# Reading a nanobody interface on an EthD domain protein

The target is a bacterial EthD domain-containing protein. The site of interest combines a helical surface, a short loop and the strand that follows it, so a binder is offered both side chains and exposed backbone.

Target sequence: MARLLVMYRTPEDGTAFDRHYADTHIGLAAKMPGLRSYEISEGAVATPGGPADYRLVAILRFDDMAALKAALSSPEGQAAVEDVGRFATGGVDIYMFDDRPAQA

Starting nanobody (VHH, 119 residues): QLQLVESGGGLVQPGGSLRLSCEASGFRLSIFAMGWYRQAPGKQRELVAFIKRAGSTNYADSVKGRFTISRDNAKNTVYLQMNSLRPEDTAIYYCAANFSDIPDPPDYWGKGTPVTVSS

Numbering is sequential along each chain and follows no antibody scheme. Every structure and outcome here comes from computation rather than measurement.

In the starting model, CDR1 residues F27, R28, S30 and I31 lie against the target's helical surface, around S73, Q78, V81 and E82. R53 in CDR2 rests on target V84 and G85, while S100, D101 and I102 in CDR3 follow the target from G91 to I94. Each variant is built on and compared with the best design so far, called the template.

## 1. I102N + P105R

With I102N + P105R in CDR3, the nanobody is expected to be a stronger binder, and this variant becomes the template. I102 lies against target D93, whereas N102 only grazes target R9. Position 105 has no lasting contact as either proline or arginine, and binder K52 ends up near the like-charged target R9. These contacts don't explain the gain, and neither mutation can be credited alone.

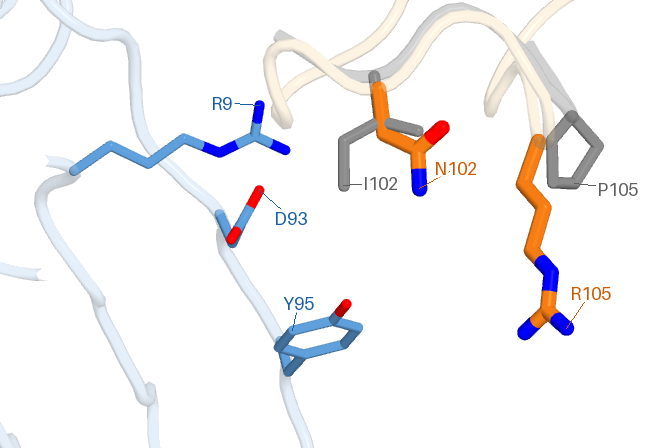
I102N + P105R, with old side chains in gray, new ones in orange and target R9, D93 and Y95 in blue. Each close-up shows one of several predicted models, with close polar atoms joined by dashes; the discussion ignores those that don't recur across predictions.

## 2. S100D

S100D is expected to bind about as well as the template, so serine stays. In CDR3, S100 touches target D93 and hydrogen bonds to the backbone of target I94. Aspartate contacts both residues but gives up that bond and puts its negative charge near D93. Elsewhere, binder R105 meets target Y95, R28 loses its backbone hydrogen bond to target Q78, and F99 leaves target I94. The gains and losses may roughly cancel.

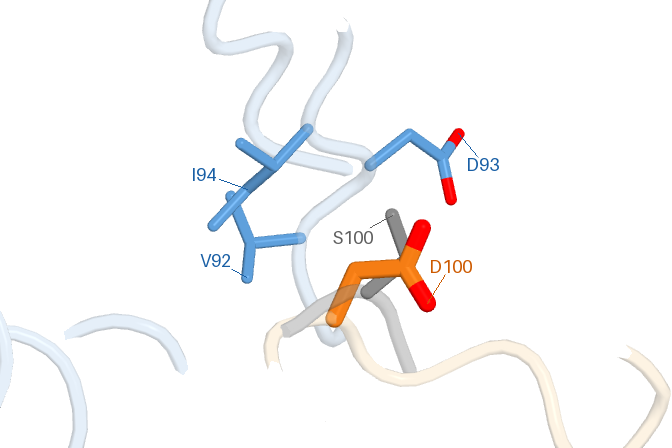
S100D beside target V92, D93 and I94.

## 3. S30R + I31Y

The CDR1 pair S30R + I31Y is expected to give a far weaker binder and is dropped. In the template, S30 hydrogen bonds to target E82, and I31 sits against target Q78, V81 and E82. The variant cannot be placed reliably on the target. Two much larger side chains may overcrowd a close fit against the helix, though either could be responsible.

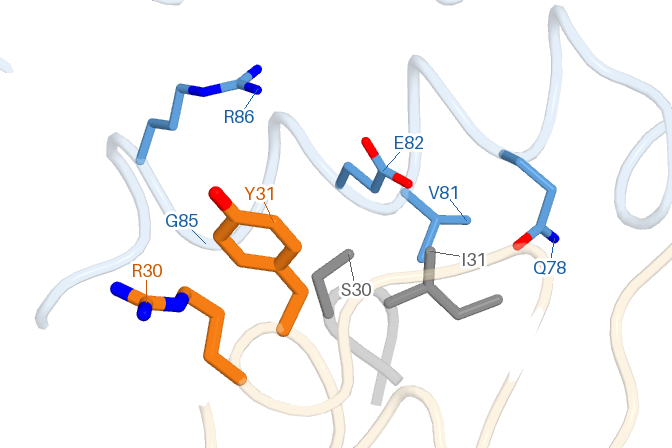
S30R + I31Y with target Q78, V81, E82, G85 and R86.

## 4. D101S

D101S is expected to make a far weaker binder, so the template keeps aspartate. This CDR3 residue lies against target G91 and V92, pairs its backbone with that of V92, and also hydrogen bonds to the V92 backbone through its side chain. With serine, no convincing binding mode emerges. Serine has the same backbone groups, which suggests that the aspartate side chain helps hold the pairing in place.

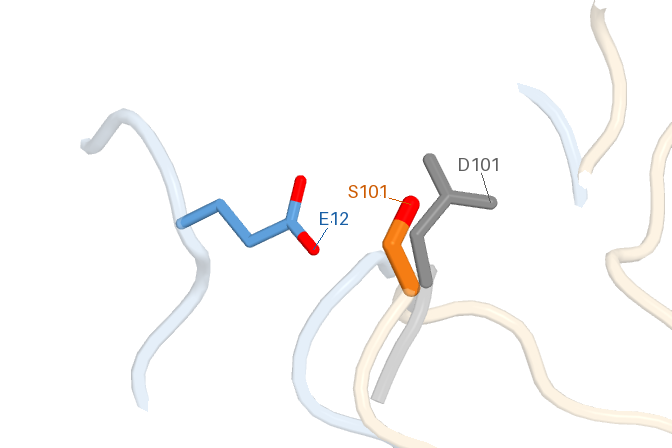
D101S with target E12, the old binder laid onto the new pose.

## 5. S30G + A54L

For S30G + A54L, the expectation is a much weaker binder, and neither mutation is kept. Glycine removes the hydroxyl that S30 offers target E82 and may loosen CDR1. Leucine adds bulk in CDR2, where A54 just brushes target G85, A88 and T89. The modelled complex is too uncertain to show which change matters more.

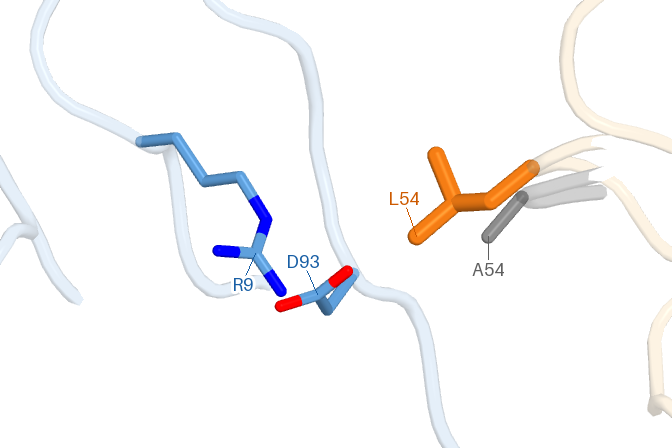
A54L with target R9 and D93, the old binder overlaid on the new pose.

## 6. R28S

The R28S variant is expected to be a weaker binder and is set aside. In CDR1, R28 forms a salt bridge with target E82 and a backbone hydrogen bond to target Q78. Serine keeps neither and hardly reaches E82. A long, positively charged side chain seems to suit this acidic spot on the helix.

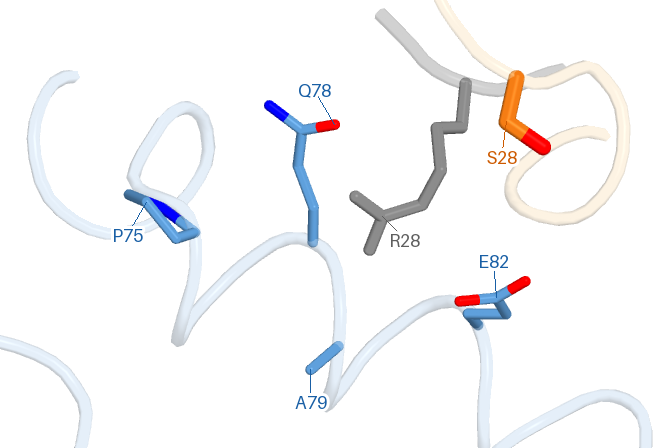
R28S alongside target P75, Q78, A79 and E82.

## 7. I31V

I31V is expected to produce a far stronger binder and becomes part of the template. Valine keeps isoleucine's contacts with target Q78 and V81 but no longer presses on target E82. Binder K52 also loses its unfavorable proximity to target R9.

Both side chains are hydrophobic and beta-branched, with valine one carbon smaller. A plausible reading is that it covers target V81 without crowding E82, the partner of binder R28 and S30.

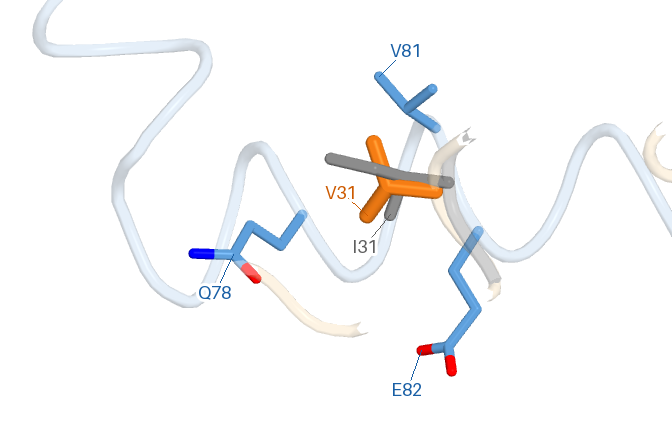
I31V against target Q78, V81 and E82.

## 8. K52R

K52R leaves expected binding essentially unchanged, and lysine is retained. K52 in CDR2 only skims target G90, and arginine makes no persistent contact, although binder S100 gains one with target D93. Exchanging positive side chains at the rim of the interface apparently matters little.

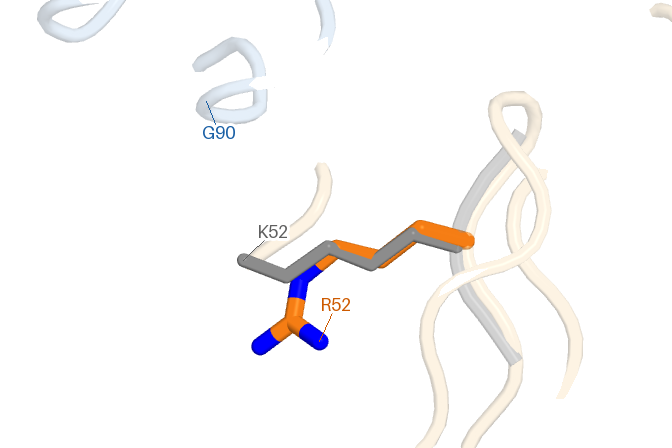
K52R shown with target G90.

## 9. S100G

S100G gives what is expected to be a weaker binder, so it is not carried forward. The hydrogen bond to the backbone of target I94 disappears, leaving glycine in faint contact with target V92 and I94. Neighboring binder F99 also loses its hold on I94.

Aspartate gives up the same interactions in variant 2 at no overall cost, so their loss is probably not the whole story. Position 100 may need a side chain to maintain contact with the strand or to limit loop flexibility.

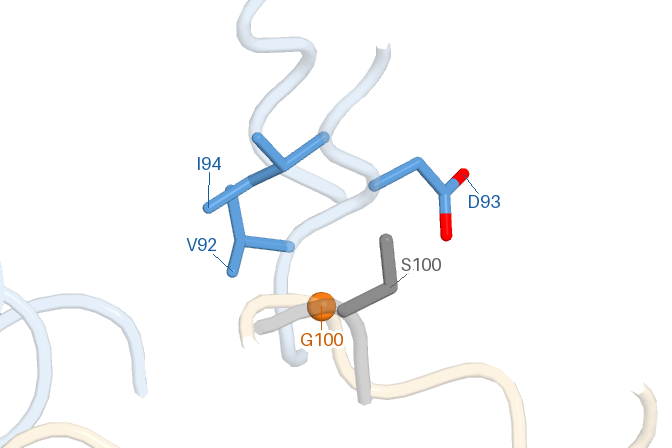
S100G next to target V92, D93 and I94.

## 10. R28F + V31I

Together, R28F + V31I are expected to yield a far weaker binder, and the template stands. Phenylalanine cannot reproduce the salt bridge from R28 to target E82, and isoleucine restores the extra carbon beside target Q78 and V81. There is no trustworthy pose to inspect. Variants 6 and 7 make both mutations suspect without telling us their shares.

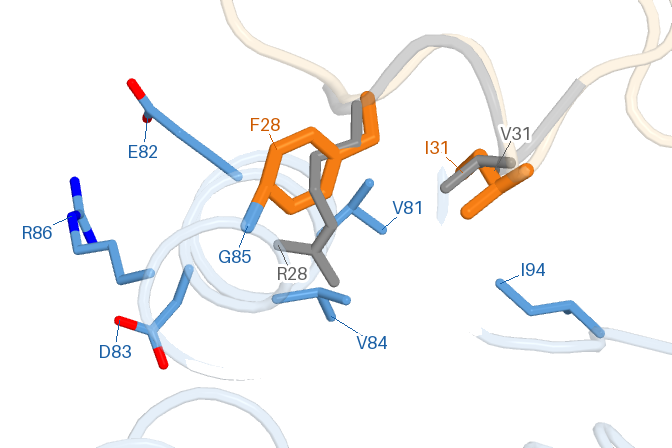
R28F + V31I with target V81 through R86 and I94, the old binder superimposed on the new pose.

## 11. F99W

With F99W, the design is expected to be a stronger binder, and tryptophan joins the template. F99 in CDR3 contacts target V81 and I94, while W99 keeps V81 and exchanges I94 for target L72. The larger indole ring probably covers the hydrophobic part of the helical surface better. Target V81 remains shared with binder V31, so CDR1 and CDR3 converge on the same nonpolar side chain.

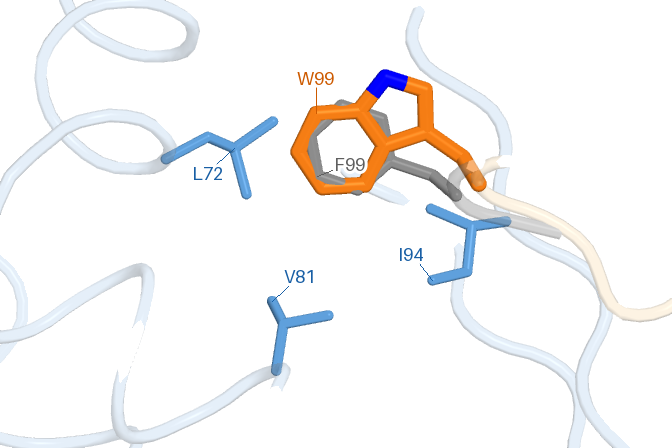
F99W among target L72, V81 and I94.

## 12. V31I

On its own, V31I is expected to make a weaker binder, so valine remains. Isoleucine again presses on target E82 as well as Q78 and V81. Binder R28 loses its backbone hydrogen bond to target Q78, and W99 loses contact with target L72. A new hydrogen bond from binder K52 to the backbone of target G90 evidently does not compensate. This agrees with variant 7 and suggests that a little extra bulk here disturbs neighboring contacts.

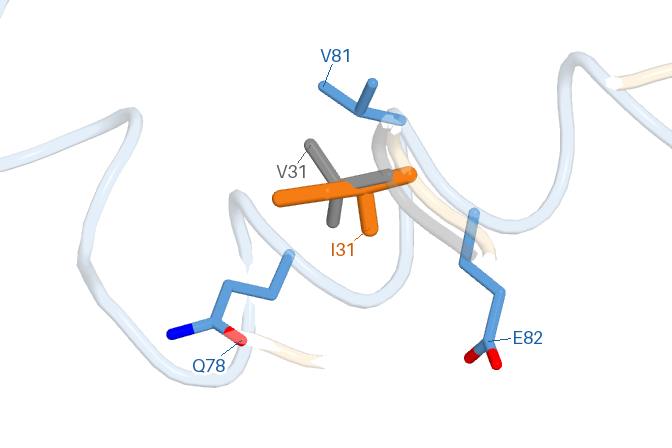
V31I facing target Q78, V81 and E82.

## 13. D101S

D101S, now on the template carrying V31 and W99, is again expected to be a far weaker binder and is rejected. D101 provides contact with target G91 and hydrogen bonds to the backbone of target V92, and without it the nanobody has no dependable placement. The improvements on the helical side apparently cannot replace this attachment to the strand.

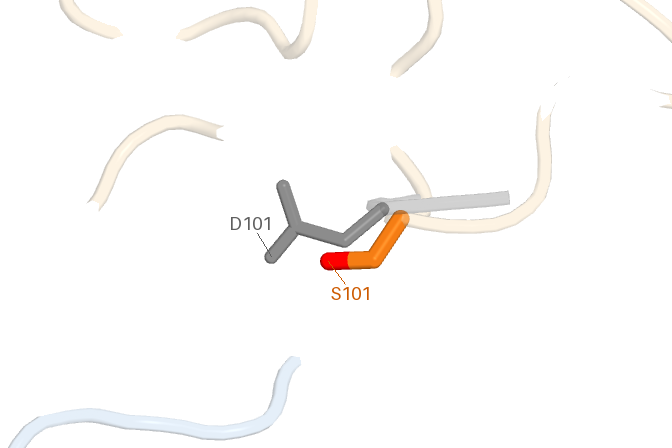
D101S, with the old binder laid over the new pose and no target residue near enough to draw.

## 14. R53L

R53L is expected to be a much weaker binder, and arginine is kept. R53 in CDR2 rests firmly on target V84 and G85, whereas leucine makes only glancing contact with target V81, V84, G85 and V92. Elsewhere, binder V31 now touches target E82, and S100 touches target D93.

R53 has no modelled salt bridge, so its value may lie in reach and shape. Arginine's long side chain can lie along a surface that a shorter, branched leucine fits poorly, even when that surface is nonpolar.

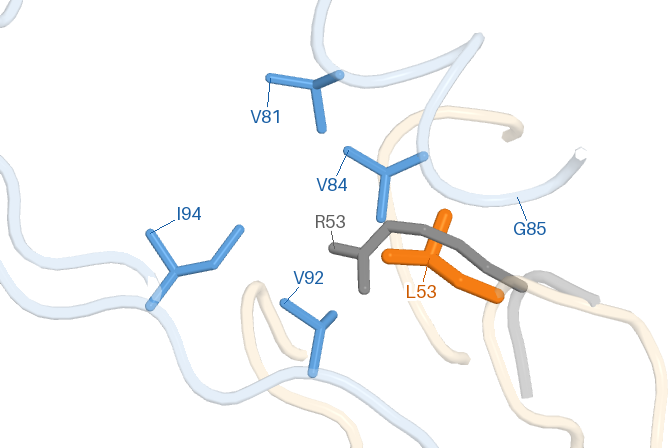
R53L with target V81, V84, G85, V92 and I94.

## 15. R28K + M34N

R28K + M34N is expected to be a comparable binder, which leaves the template as it is. Lysine preserves both the salt bridge to target E82 and the backbone hydrogen bond to target Q78. Position 34, also in CDR1, has no stable target contact before or after, and binder K52 gains a hydrogen bond to the backbone of target G90. Although the mutations are not separated, the result fits a preference for positive charge at position 28.

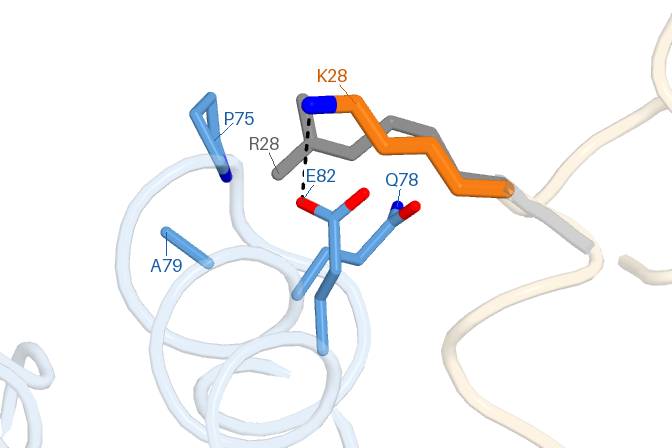
R28K near target P75, Q78, A79 and E82.

## 16. G26E

With G26E, the nanobody is expected to be neither a stronger nor a weaker binder, so glycine stays. G26 in CDR1 lightly touches target Q78, and glutamate adds a backbone hydrogen bond to it. An extra bond need not bring a net gain, perhaps because polar groups at the rim are already well satisfied by water.

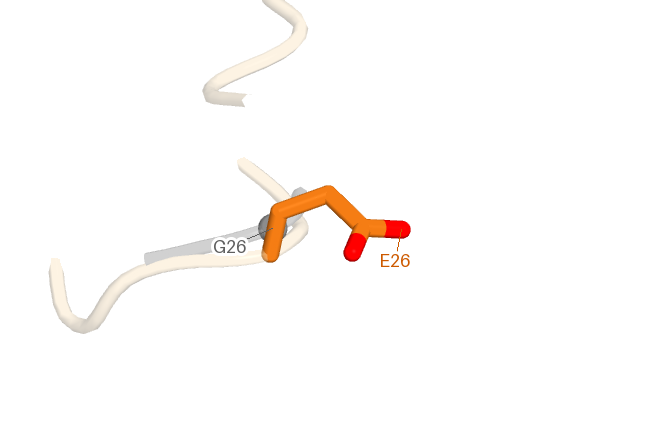
G26E, with no target residue close enough to be shown.

## 17. R53Y + S100M

Combining R53Y + S100M is expected to give a far weaker binder, and both are discarded. Tyrosine puts a rigid ring where arginine lies along target V84 and G85. Methionine replaces the small hydroxyl bonded to the backbone of target I94 with a longer, nonpolar group. No reliable complex results, so the damage could come from either site or both.

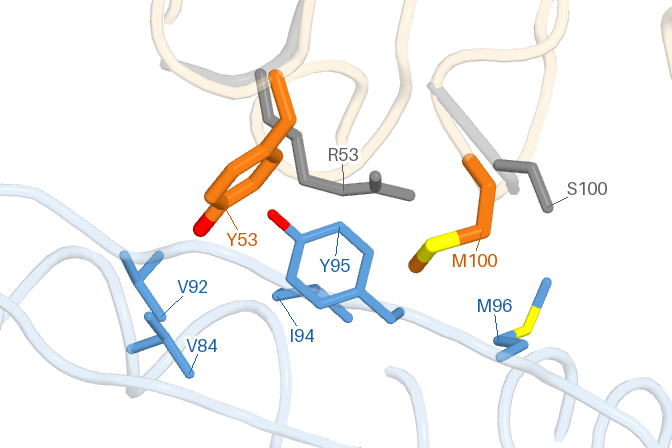
R53Y + S100M with target V84, V92, I94, Y95 and M96, the old binder placed onto the new pose.

## 18. R53S + N102E

The R53S + N102E variant is expected to be a far weaker binder and is not adopted. Serine is probably too short to replace R53 on target V84 and G85. N102 has no regular contact in the template, but glutamate could bring negative charge toward target D93. Variant 14 makes the loss of arginine a reasonable suspect, though the uncertain pose and paired mutations leave the cause open.

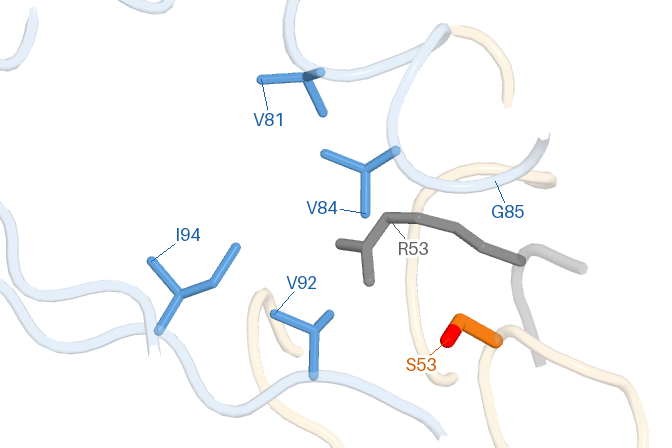
R53S with target V81, V84, G85, V92 and I94.

## The best design and what the target wants

The best design is variant 11, which carries I31V + F99W + N-for-I at 102 (I102N) + P105R and is expected to be a far stronger binder than the start. Its interface is predicted with confidence.

Final sequence: QLQLVESGGGLVQPGGSLRLSCEASGFRLSVFAMGWYRQAPGKQRELVAFIKRAGSTNYADSVKGRFTISRDNAKNTVYLQMNSLRPEDTAIYYCAANWSDNPDRPDYWGKGTPVTVSS

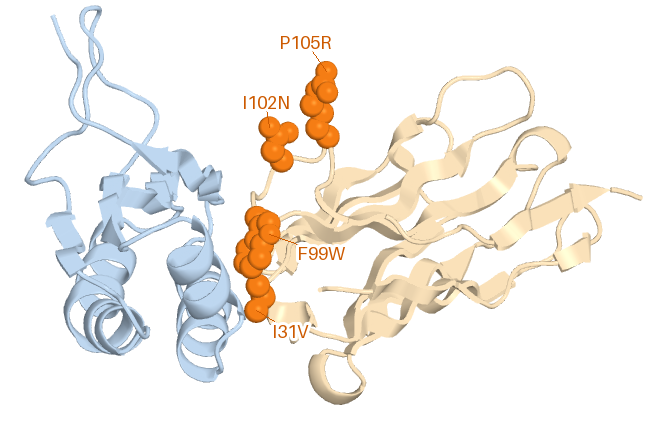
The whole final complex, with the target in pale blue, the binder in pale orange and side chains that differ from the start as orange spheres.

On the helical surface, the predictions favor polar partners for target E82 next to closely sized hydrophobic groups. That means arginine, or probably lysine, at binder position 28, valine over isoleucine at 31, and tryptophan at 99 to span target L72 and V81. Binder F27 lies against target S73 and Q78 but is never varied. S30 hydrogen bonds to target E82 and looks worth keeping, although it is only changed in pairs.

Farther along the site, they favor arginine at binder position 53 against target V84 and G85, and aspartate at 101 bonded to the backbone of target V92. A small polar residue suits position 100, with serine and aspartate about equal. N102 and R105 are supported only as a pair, while the substitutions tried at 26 and 52 make little difference.

The predictions argue against removing the positive charge at binder position 28, adding bulk at 31, placing glycine at 100, or giving up R53 or D101.